The binder covers a largely helical surface on a putative pre-16S rRNA nuclease from Eubacteriales, along with a short strand and nearby loops. Nonpolar side chains mingle there with polar and charged ones.

Target sequence, possibly a single domain: MKIMSVDYGDARTGIAFCDKNEILATAFATINESYQPKLIEKIKEIISSQNPEMIVIGLPRNMDGSYGFRCEKCKQLGEELKKEIDIPVEYEDERLTTVIAHDILSNNNVKGKKRKANVDAVSAVVILQSFIDKRKSN

Starting binder, a 65-residue miniprotein: DIELLENYSDEELFALAYYYQRLEKEGRKLTPEKRRIHEKAIEVFERRNGLSPGELENIINKLLQ

A model of the two together, with the target as the first chain:
């Protein structure tokens, strides 16, 4: 199944896809949008162009396991999206934050190497990789 | 398919390595396919960034403590 993941953020939202064999998640895009109705429009454009069969929205938890304000906004996004699309929307519990990955990579990039990495999509990759691995009964 | 990891960004490679090491710390056994993905992601990242073999794995293990 071709699955799209969404890592909702206040200013930037990460998007990832997997192949139909559900082996590897790959970063697709970052959406720079803070207004949720416009964010939904942009997500629908990607859905229309890429034709995923399912959407997975990450539910971020703090490292201590607590839920934060961001988790509620992710649920709101998912429930609003369900009203506007015809494919399933699922939620995936996720613990890796983009901040941790970014801090580590920044500290290890001291030799001046330029990166064209889609840094903001890293959490979307982890969300989707966790989801597809569970579907394969790993 | 696994050779596609040669085209991944450093951030994507780190995310995959971190994810699979977290699974192992949580007691999950990796299938042979997932183990190959993990090992390849680490190898590519370490080679690109001038890290010694095993150095990324050790960094991630410290983060998971």
């Amino acid at each position: 199944m071709k699955i799209m993941s969404v890592d909702y953020g206040d200013a930037r939202t990460g998007i990832a896809f997997c192949d139909k064999n559900e082996i590897l998640a790959t970063a697709f895009a970052t959406i720079n949008e803070s207004y949720q109705p416009k964010l939904i429009e942009k997500i629908k454009e990607i859905i229309s162009s890429q034709n995923p069969e399912m959407i997975v929205i990450g539910l971020p938890r703090n490292m201590d396991g607590s839920y934060g304000f961001r988790c509620e906004k992710c649920k709101q996004l998912g429930e609003e999206l369900k009203k506007e699309i015809d494919i399933p929307v699922e939620y995936e519990d996720e613990r890796l934050t983009t901040v941790i990955a970014h801090d580590i990579l920044s500290n290890n990039n001291v030799k001046g190497k330029k990166r064209k990495a889609n840094v903001d999509a890293v959490s979307a990759v982890v969300i989707l990789q966790s989801f597809i691995d569970k579907r394969k009964s790993n | 398919d696994i050779e596609l990891l040669e085209n991944y960004s450093d951030e994507e490679l780190f995310a995959l390595a971190y994810y699979y090491q977290r699974l192992e710390k949580e007691g999950r056994k990796l299938t042979p396919e997932k183990r190959r993905i993990h090992e390849k992601a680490i190898e590519v990242f370490e080679r690109r960034n001038g890290l010694s073999p095993g150095e990324l794995e050790n960094i991630i293990n410290k983060l998971l403590q």

All structures and outcomes here are computed, and none has been tested experimentally. Each design makes replacements in the reference, the best binder up to that point.

## Design 1

Is tighter or looser binding expected after Arg28→Tyr/Lys34→Tyr?

Prediction: Looser. In the reference, Lys34 forms a salt bridge with target Asp133, while Arg28 has no steady partner. Tyrosine cannot supply that positive charge, but the variant's placement is too uncertain to reveal the cause.

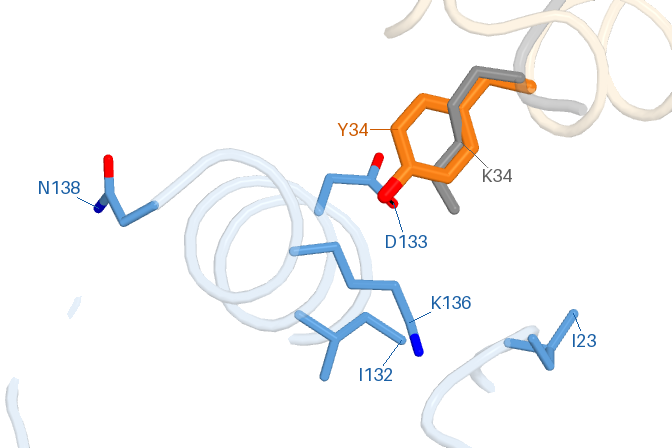
Lys34→Tyr near target Asp133, with the old side chain gray, the new one orange and target residues blue. The close-ups each come from a single predicted structure, whose polar contacts are dashed; a bond that most other predictions lack is treated as absent in the text.

## Design 2

Any binding penalty from Asp1→Tyr/Tyr19→Gln?

Prediction: Yes, a penalty, and no dependable pose. Binder Tyr19 lies against target Val126, Gln129 and Ser130 and hydrogen-bonds to Asp133. Losing its ring may outweigh removing binder Asp1's negative charge from beside target Asp19.

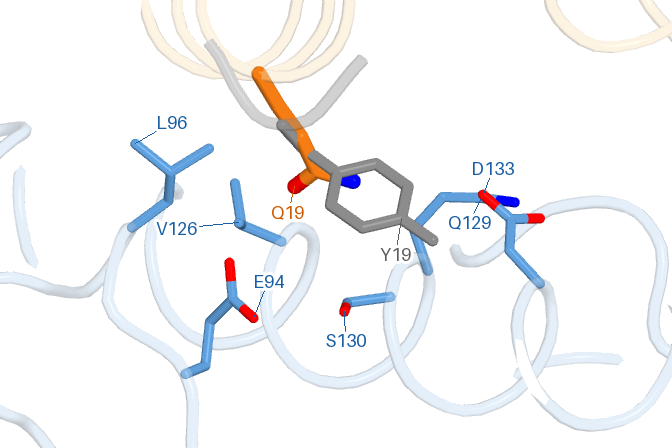
Tyr19→Gln among target Val126, Gln129, Ser130 and Asp133.

## Design 3

How does Leu5→Met/Leu16→Ala compare with the reference in computed affinity?

Prediction: It falls short, and its position is unresolved. Binder Leu5 rests on target Leu24, and binder Leu16 on target Gln129. Methionine remains nonpolar, but the much smaller alanine may leave a gap.

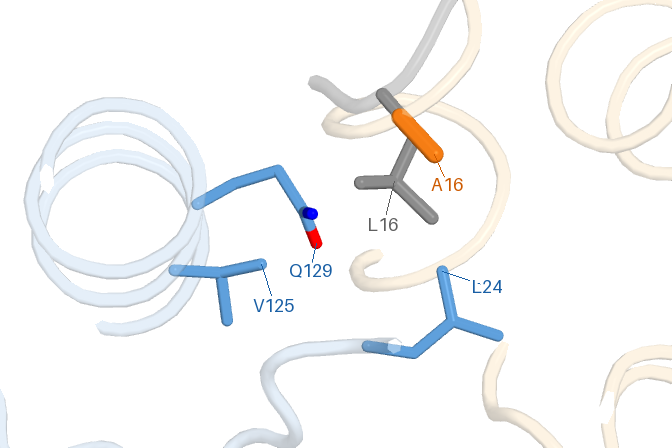
Leu16→Ala beside target Leu24, Val125 and Gln129.

## Design 4

Does Tyr20→Asn/Arg22→Tyr outperform the reference at binding?

Prediction: No, it underperforms, with no reliable fit. Binder Tyr20 hydrogen-bonds to target Gln129 and Asp133, which asparagine is probably too short to reach. Binder Arg22 only grazes target Arg95 and Leu96.

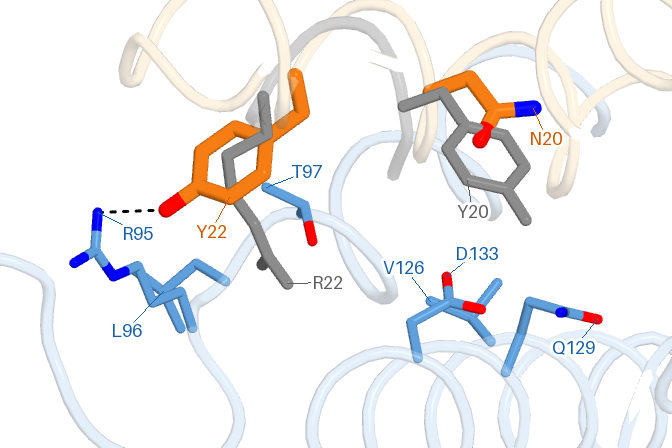
Tyr20→Asn/Arg22→Tyr with target Arg95, Leu96, Gln129 and Asp133.

## Design 5

Tighter or looser binding after Leu5→Lys/Tyr19→Glu?

Prediction: Looser, and the pose is doubtful. Both replacements put charges where the binder had uncharged packing. Lysine seems a poor partner for target Leu24, and glutamate could repel target Asp133.

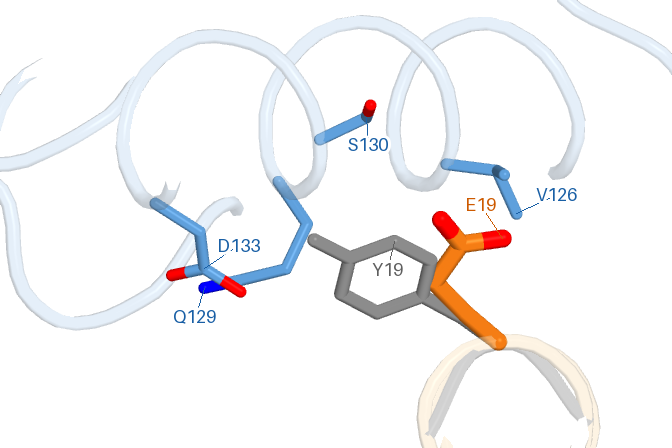
Tyr19→Glu, laid onto the earlier pose, near target Gln129 and Asp133.

## Design 6

Is a binding penalty expected from Arg28→Ile/Phe45→Tyr?

Prediction: None; it is a bonus, and this becomes the reference. Binder position 28 has no steady contact before or after. Phe45 in the third helix leaned on target Leu105, whereas Tyr45 merely brushes target Val110 and Arg115.

The binder shifts, bringing its Tyr18 against target Ile100 and into a hydrogen bond with Asp103, while its Tyr8 loses a bond to target Thr26. The gain may come from this repositioning rather than either new side chain's contacts.

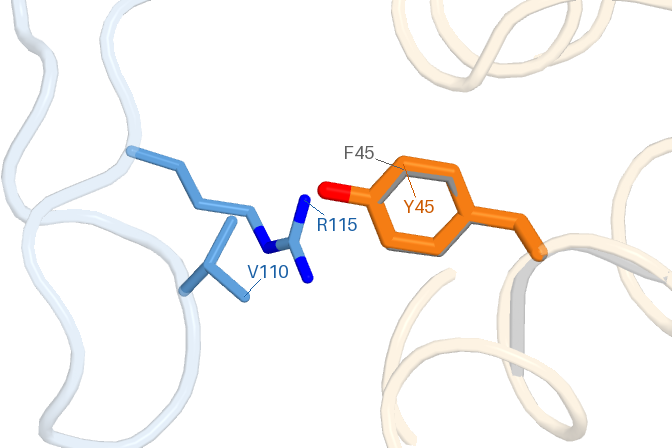
Phe45→Tyr near target Val110 and Arg115, with the old binder laid onto the new pose.

## Design 7

Where does the modelled affinity of Ala15→Tyr/Tyr18→Val stand?

Prediction: Below the reference. Binder position 15 trades target Val122 for Ile104, and Val18 touches target Asp103 and Ile104 without tyrosine's hydrogen bond. The binder moves, losing its bonds to the backbone of target Ala25 and Ala27. A bulky ring at 15 may push it out of place.

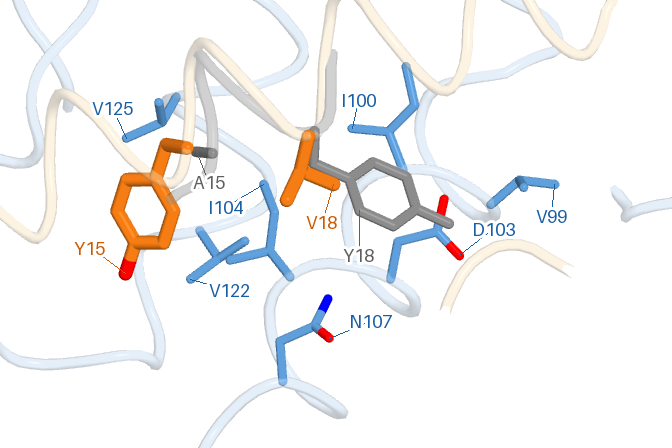
Ala15→Tyr/Tyr18→Val with target Asp103, Ile104 and Val122.

## Design 8

Does Asp1→Phe/Arg22→Met bind better than the reference?

Prediction: No, they perform alike. Binder Asp1 skimmed target Leu24, while Phe1 settles against target Asp19 and Ile23. Met22 keeps arginine's contact with target Leu96. The extra packing at the binder's tip brings no evident net benefit.

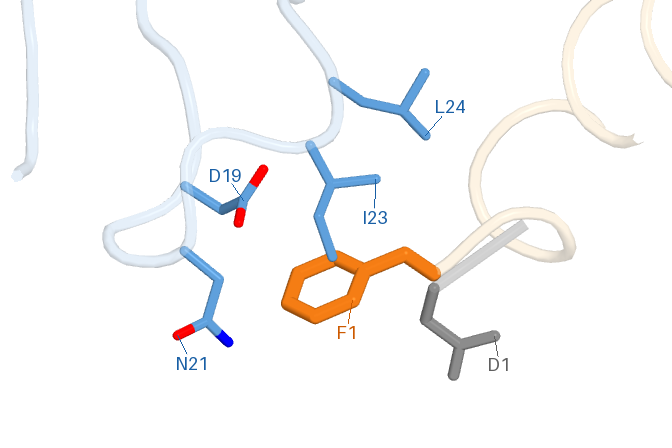
Asp1→Phe beside target Asp19, Ile23 and Leu24.

## Design 9

Does binding tighten or loosen with Tyr8→Leu/Glu12→Lys?

Prediction: It loosens greatly, leaving no trustworthy pose. Binder Tyr8 hydrogen-bonds to the backbone of target Ala25, and binder Glu12 to target Thr26 and the backbone of Ala27. Leucine's side chain cannot form such bonds, and lysine's donates rather than accepts them, probably releasing this strand.

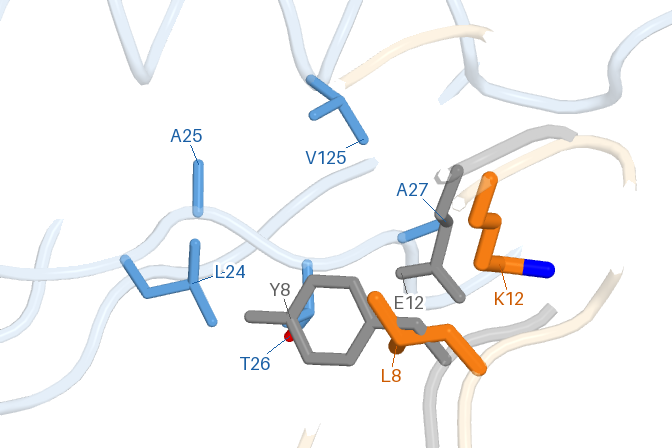
Tyr8→Leu/Glu12→Lys along target Ala25, Thr26 and Ala27.

## Design 10

Any cost to binding from Ala15→Lys/Leu63→Arg?

Prediction: Yes, a heavy one, with no clear placement. In the reference, Ala15 sits against target Val122 and Leu63 against target Asp103. Both replacements are long and charged. Together with Design 7, this suggests limited room at binder position 15.

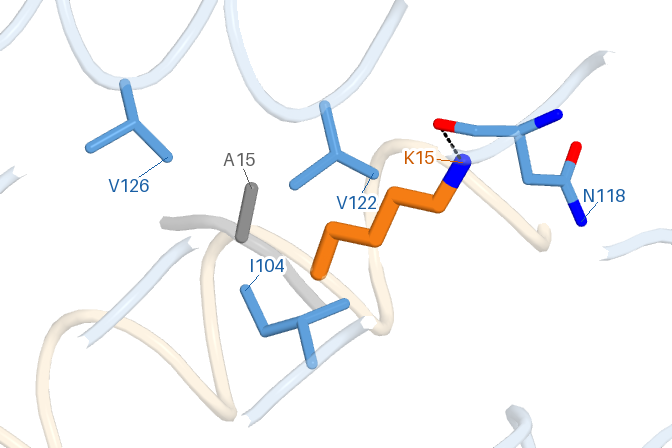
Ala15→Lys near target Ile104, Val122 and Val126.

## Design 11

How does Glu33→Met/Arg48→Asn compare in predicted affinity?

Prediction: It outperforms the reference and takes its place. In the binder's third helix, Met33 lacks even glutamate's faint contact with target Ile23, and Asn48 just reaches target Lys113, where arginine had no steady partner. These contacts do not explain the gain. Elsewhere, binder Tyr19 and Arg22 pick up target Ile100, and binder Phe14 meets target Val110.

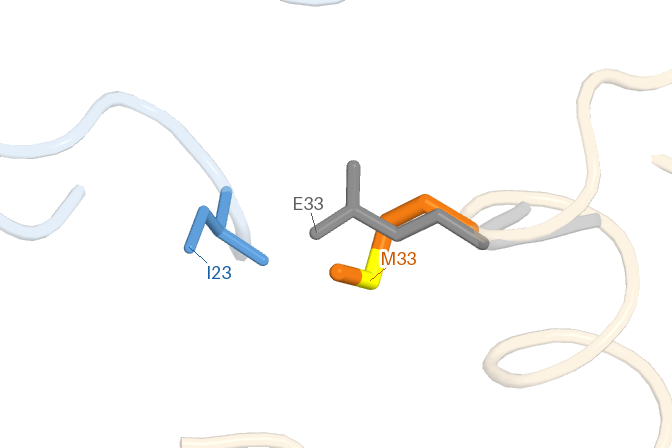
Glu33→Met near target Ile23.

## Design 12

Does Glu11→Asp/Tyr20→Phe improve on the reference's binding?

Prediction: No, it underperforms badly. Binder position 11 exchanges target Val119 for Val122 and a hydrogen bond to the backbone of Asn118. Binder Phe20, lacking a hydroxyl, loses both bonds to target Gln129 and Asp133. The pose shifts, and the recent contacts with target Ile100 disappear.

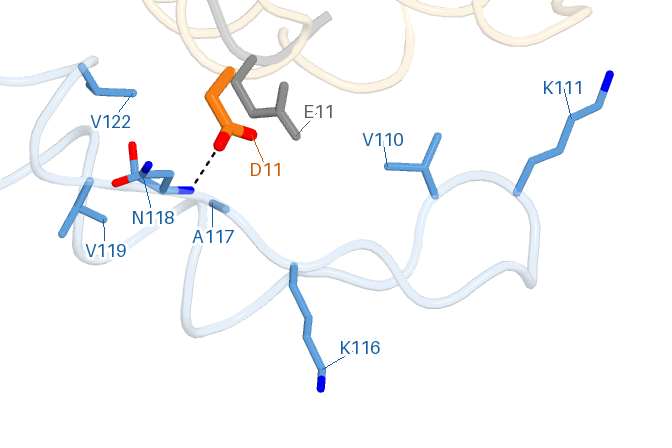
Glu11→Asp with target Asn118, Val119 and Val122.

## Design 13

Tighter or looser after Tyr8→His/Leu63→Ile?

Prediction: Neither, really. Binder His8 preserves the bond to target Ala25's backbone and adds one to Thr26, although binder Glu12 loses its own bond to Thr26. Ile63, like leucine, contacts target Asn107. Each replacement seems to preserve the useful chemistry.

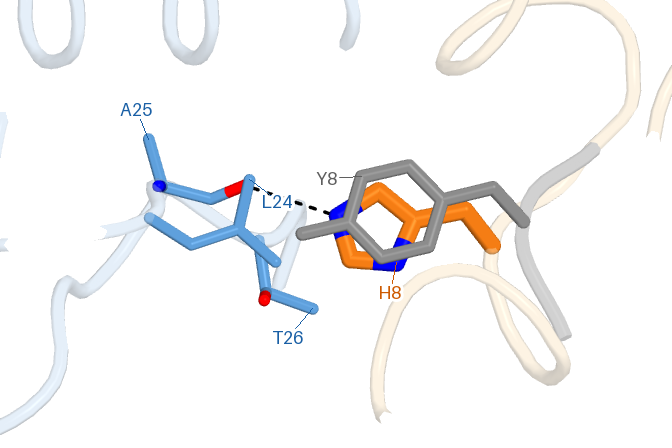
Tyr8→His against target Leu24, Ala25 and Thr26.

## Design 14

Is there a computed binding penalty for Tyr18→Lys/Tyr19→Leu?

Prediction: Yes, a large one, and the arrangement is uncertain. Both binder tyrosines cover target Ile100, with Tyr18 bonding to target Asp103 and Tyr19 to Asp133. This is the third replacement of Tyr19 to accompany a setback, suggesting that both ring and hydroxyl matter.

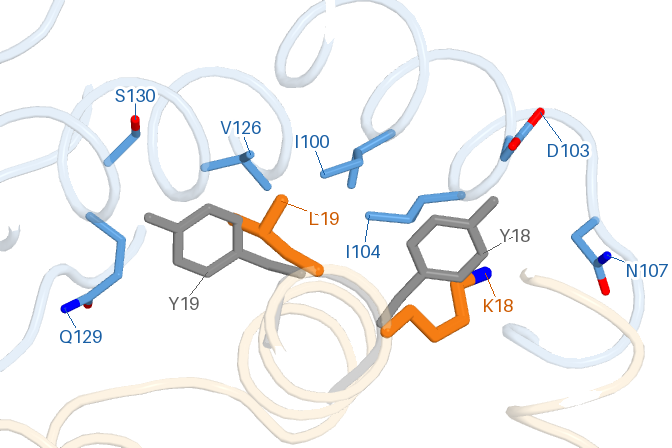
Tyr18→Lys/Tyr19→Leu, laid onto the earlier pose, near target Ile100, Asp103 and Gln129.

## Design 15

How does Tyr18→Ala/Lys34→Met measure up in expected affinity?

Prediction: It surpasses the reference and becomes the new one. Binder Ala18 gives up target Ile100 and Asp103 to nestle against Ile104. Met34, like the lysine before it, lies against target Asp133.

The pose adjusts, with binder Tyr19 gaining target Val126 and binder Met33 gaining target Ile23. A small residue at 18 may let the helix seat better, though the two replacements cannot be credited separately.

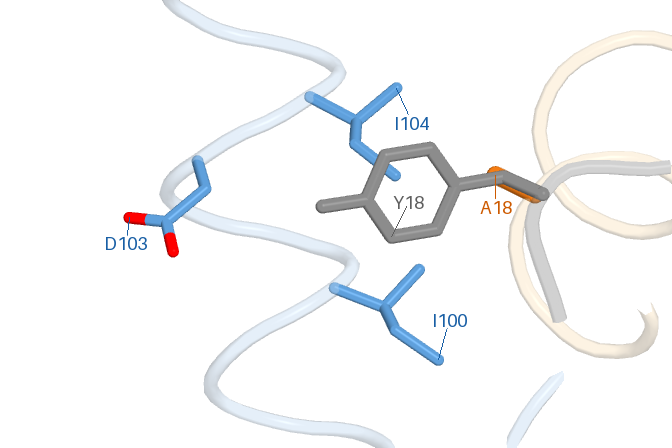
Tyr18→Ala beside target Ile100, Asp103 and Ile104.

## Design 16

Does Ile2→Val/Tyr20→Phe outperform the reference at binding?

Prediction: No, it does far worse. Binder position 2 loses only a glancing contact with target Leu24. Binder Phe20 again forfeits the hydrogen bonds to target Gln129 and Asp133, and the pose moves. Two large losses sharing this replacement point to the missing hydroxyl.

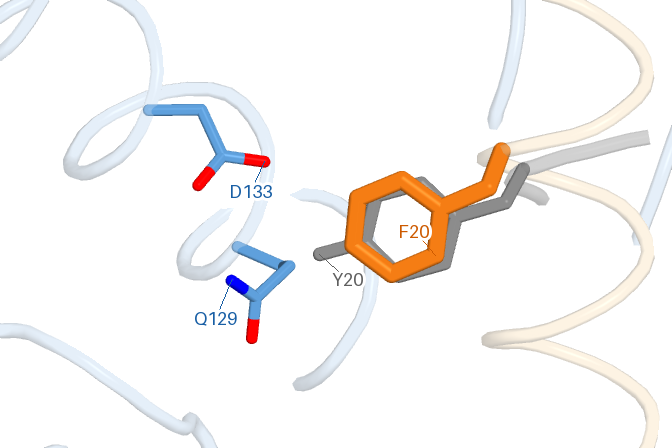
Tyr20→Phe facing target Gln129 and Asp133.

## Design 17

Is binding tighter or looser with Glu6→Asp/Asn61→Ala?

Prediction: Much the same. These positions, in the binder's first and last helices, make no steady target contact before or after, which probably explains the tolerance.

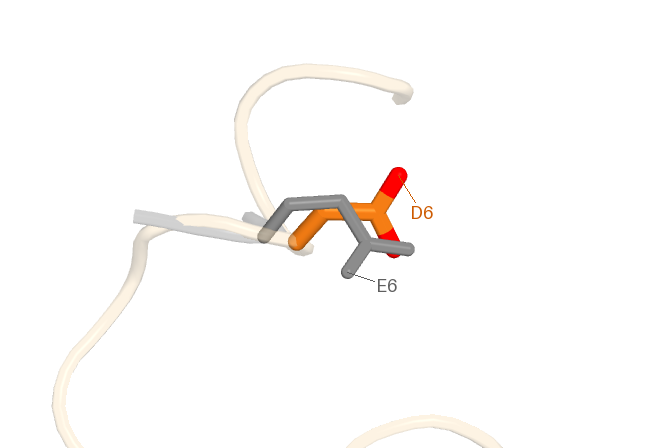
Glu6→Asp, with no target residue close enough to draw.

## Design 18

Any binding penalty from Glu12→Phe/Leu16→Glu?

Prediction: Yes, a severe one, without a credible pose. Phenylalanine cannot reproduce binder Glu12's hydrogen bonds to target Thr26 and Ala27. Glutamate also brings charge to where binder Leu16 meets target Gln129. Either could be responsible.

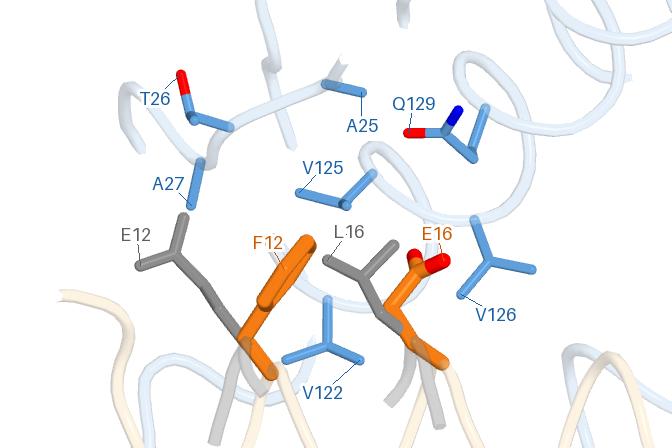
Glu12→Phe/Leu16→Glu with target Thr26, Ala27 and Gln129.

## What the predictions favor

Design 15 is the best overall, with a confidently modelled interface and far better predicted binding than the start. It carries Tyr18→Ala/Arg28→Ile/Glu33→Met/Lys34→Met/Phe45→Tyr/Arg48→Asn.

Its sequence: DIELLENYSDEELFALAAYYQRLEKEGIKLTPMMRRIHEKAIEVYERNNGLSPGELENIINKLLQ

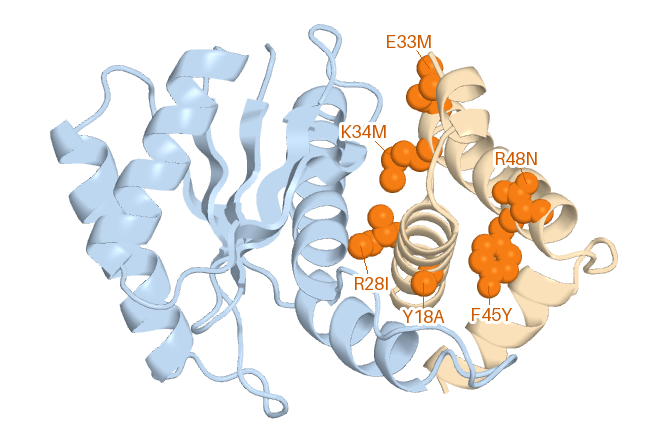
The final complex, with the target pale blue, the binder pale orange and side chains that differ from the start as orange spheres.

Replacements always come in pairs, so individual preferences are inferences. The predictions favor a binder whose second helix carries most of the interface. Tyr19 spreads its ring over target Ile100, Val126, Gln129 and Ser130, and both it and Tyr20 offer hydroxyls to target Asp133, with Tyr20 also bonding to Gln129. At the target's Ala25–Ala27 strand, they favor hydrogen-bonding partners: tyrosine or histidine at binder position 8, and glutamate at 12.

Nonpolar packing completes the modelled fit. Binder Phe14, Ala18, Leu63 and Leu64 surround target Ile104, binder Leu5, Met33 and Ile37 cover target Ile23 and Leu24, and binder Leu16 rests on target Gln129. Methionine serves at binder position 34, so a salt bridge there appears dispensable.

The predictions argue against bulk at binder position 15, shrinking or charging Leu16, replacing Glu12 or Tyr19, and above all removing Tyr20's hydroxyl.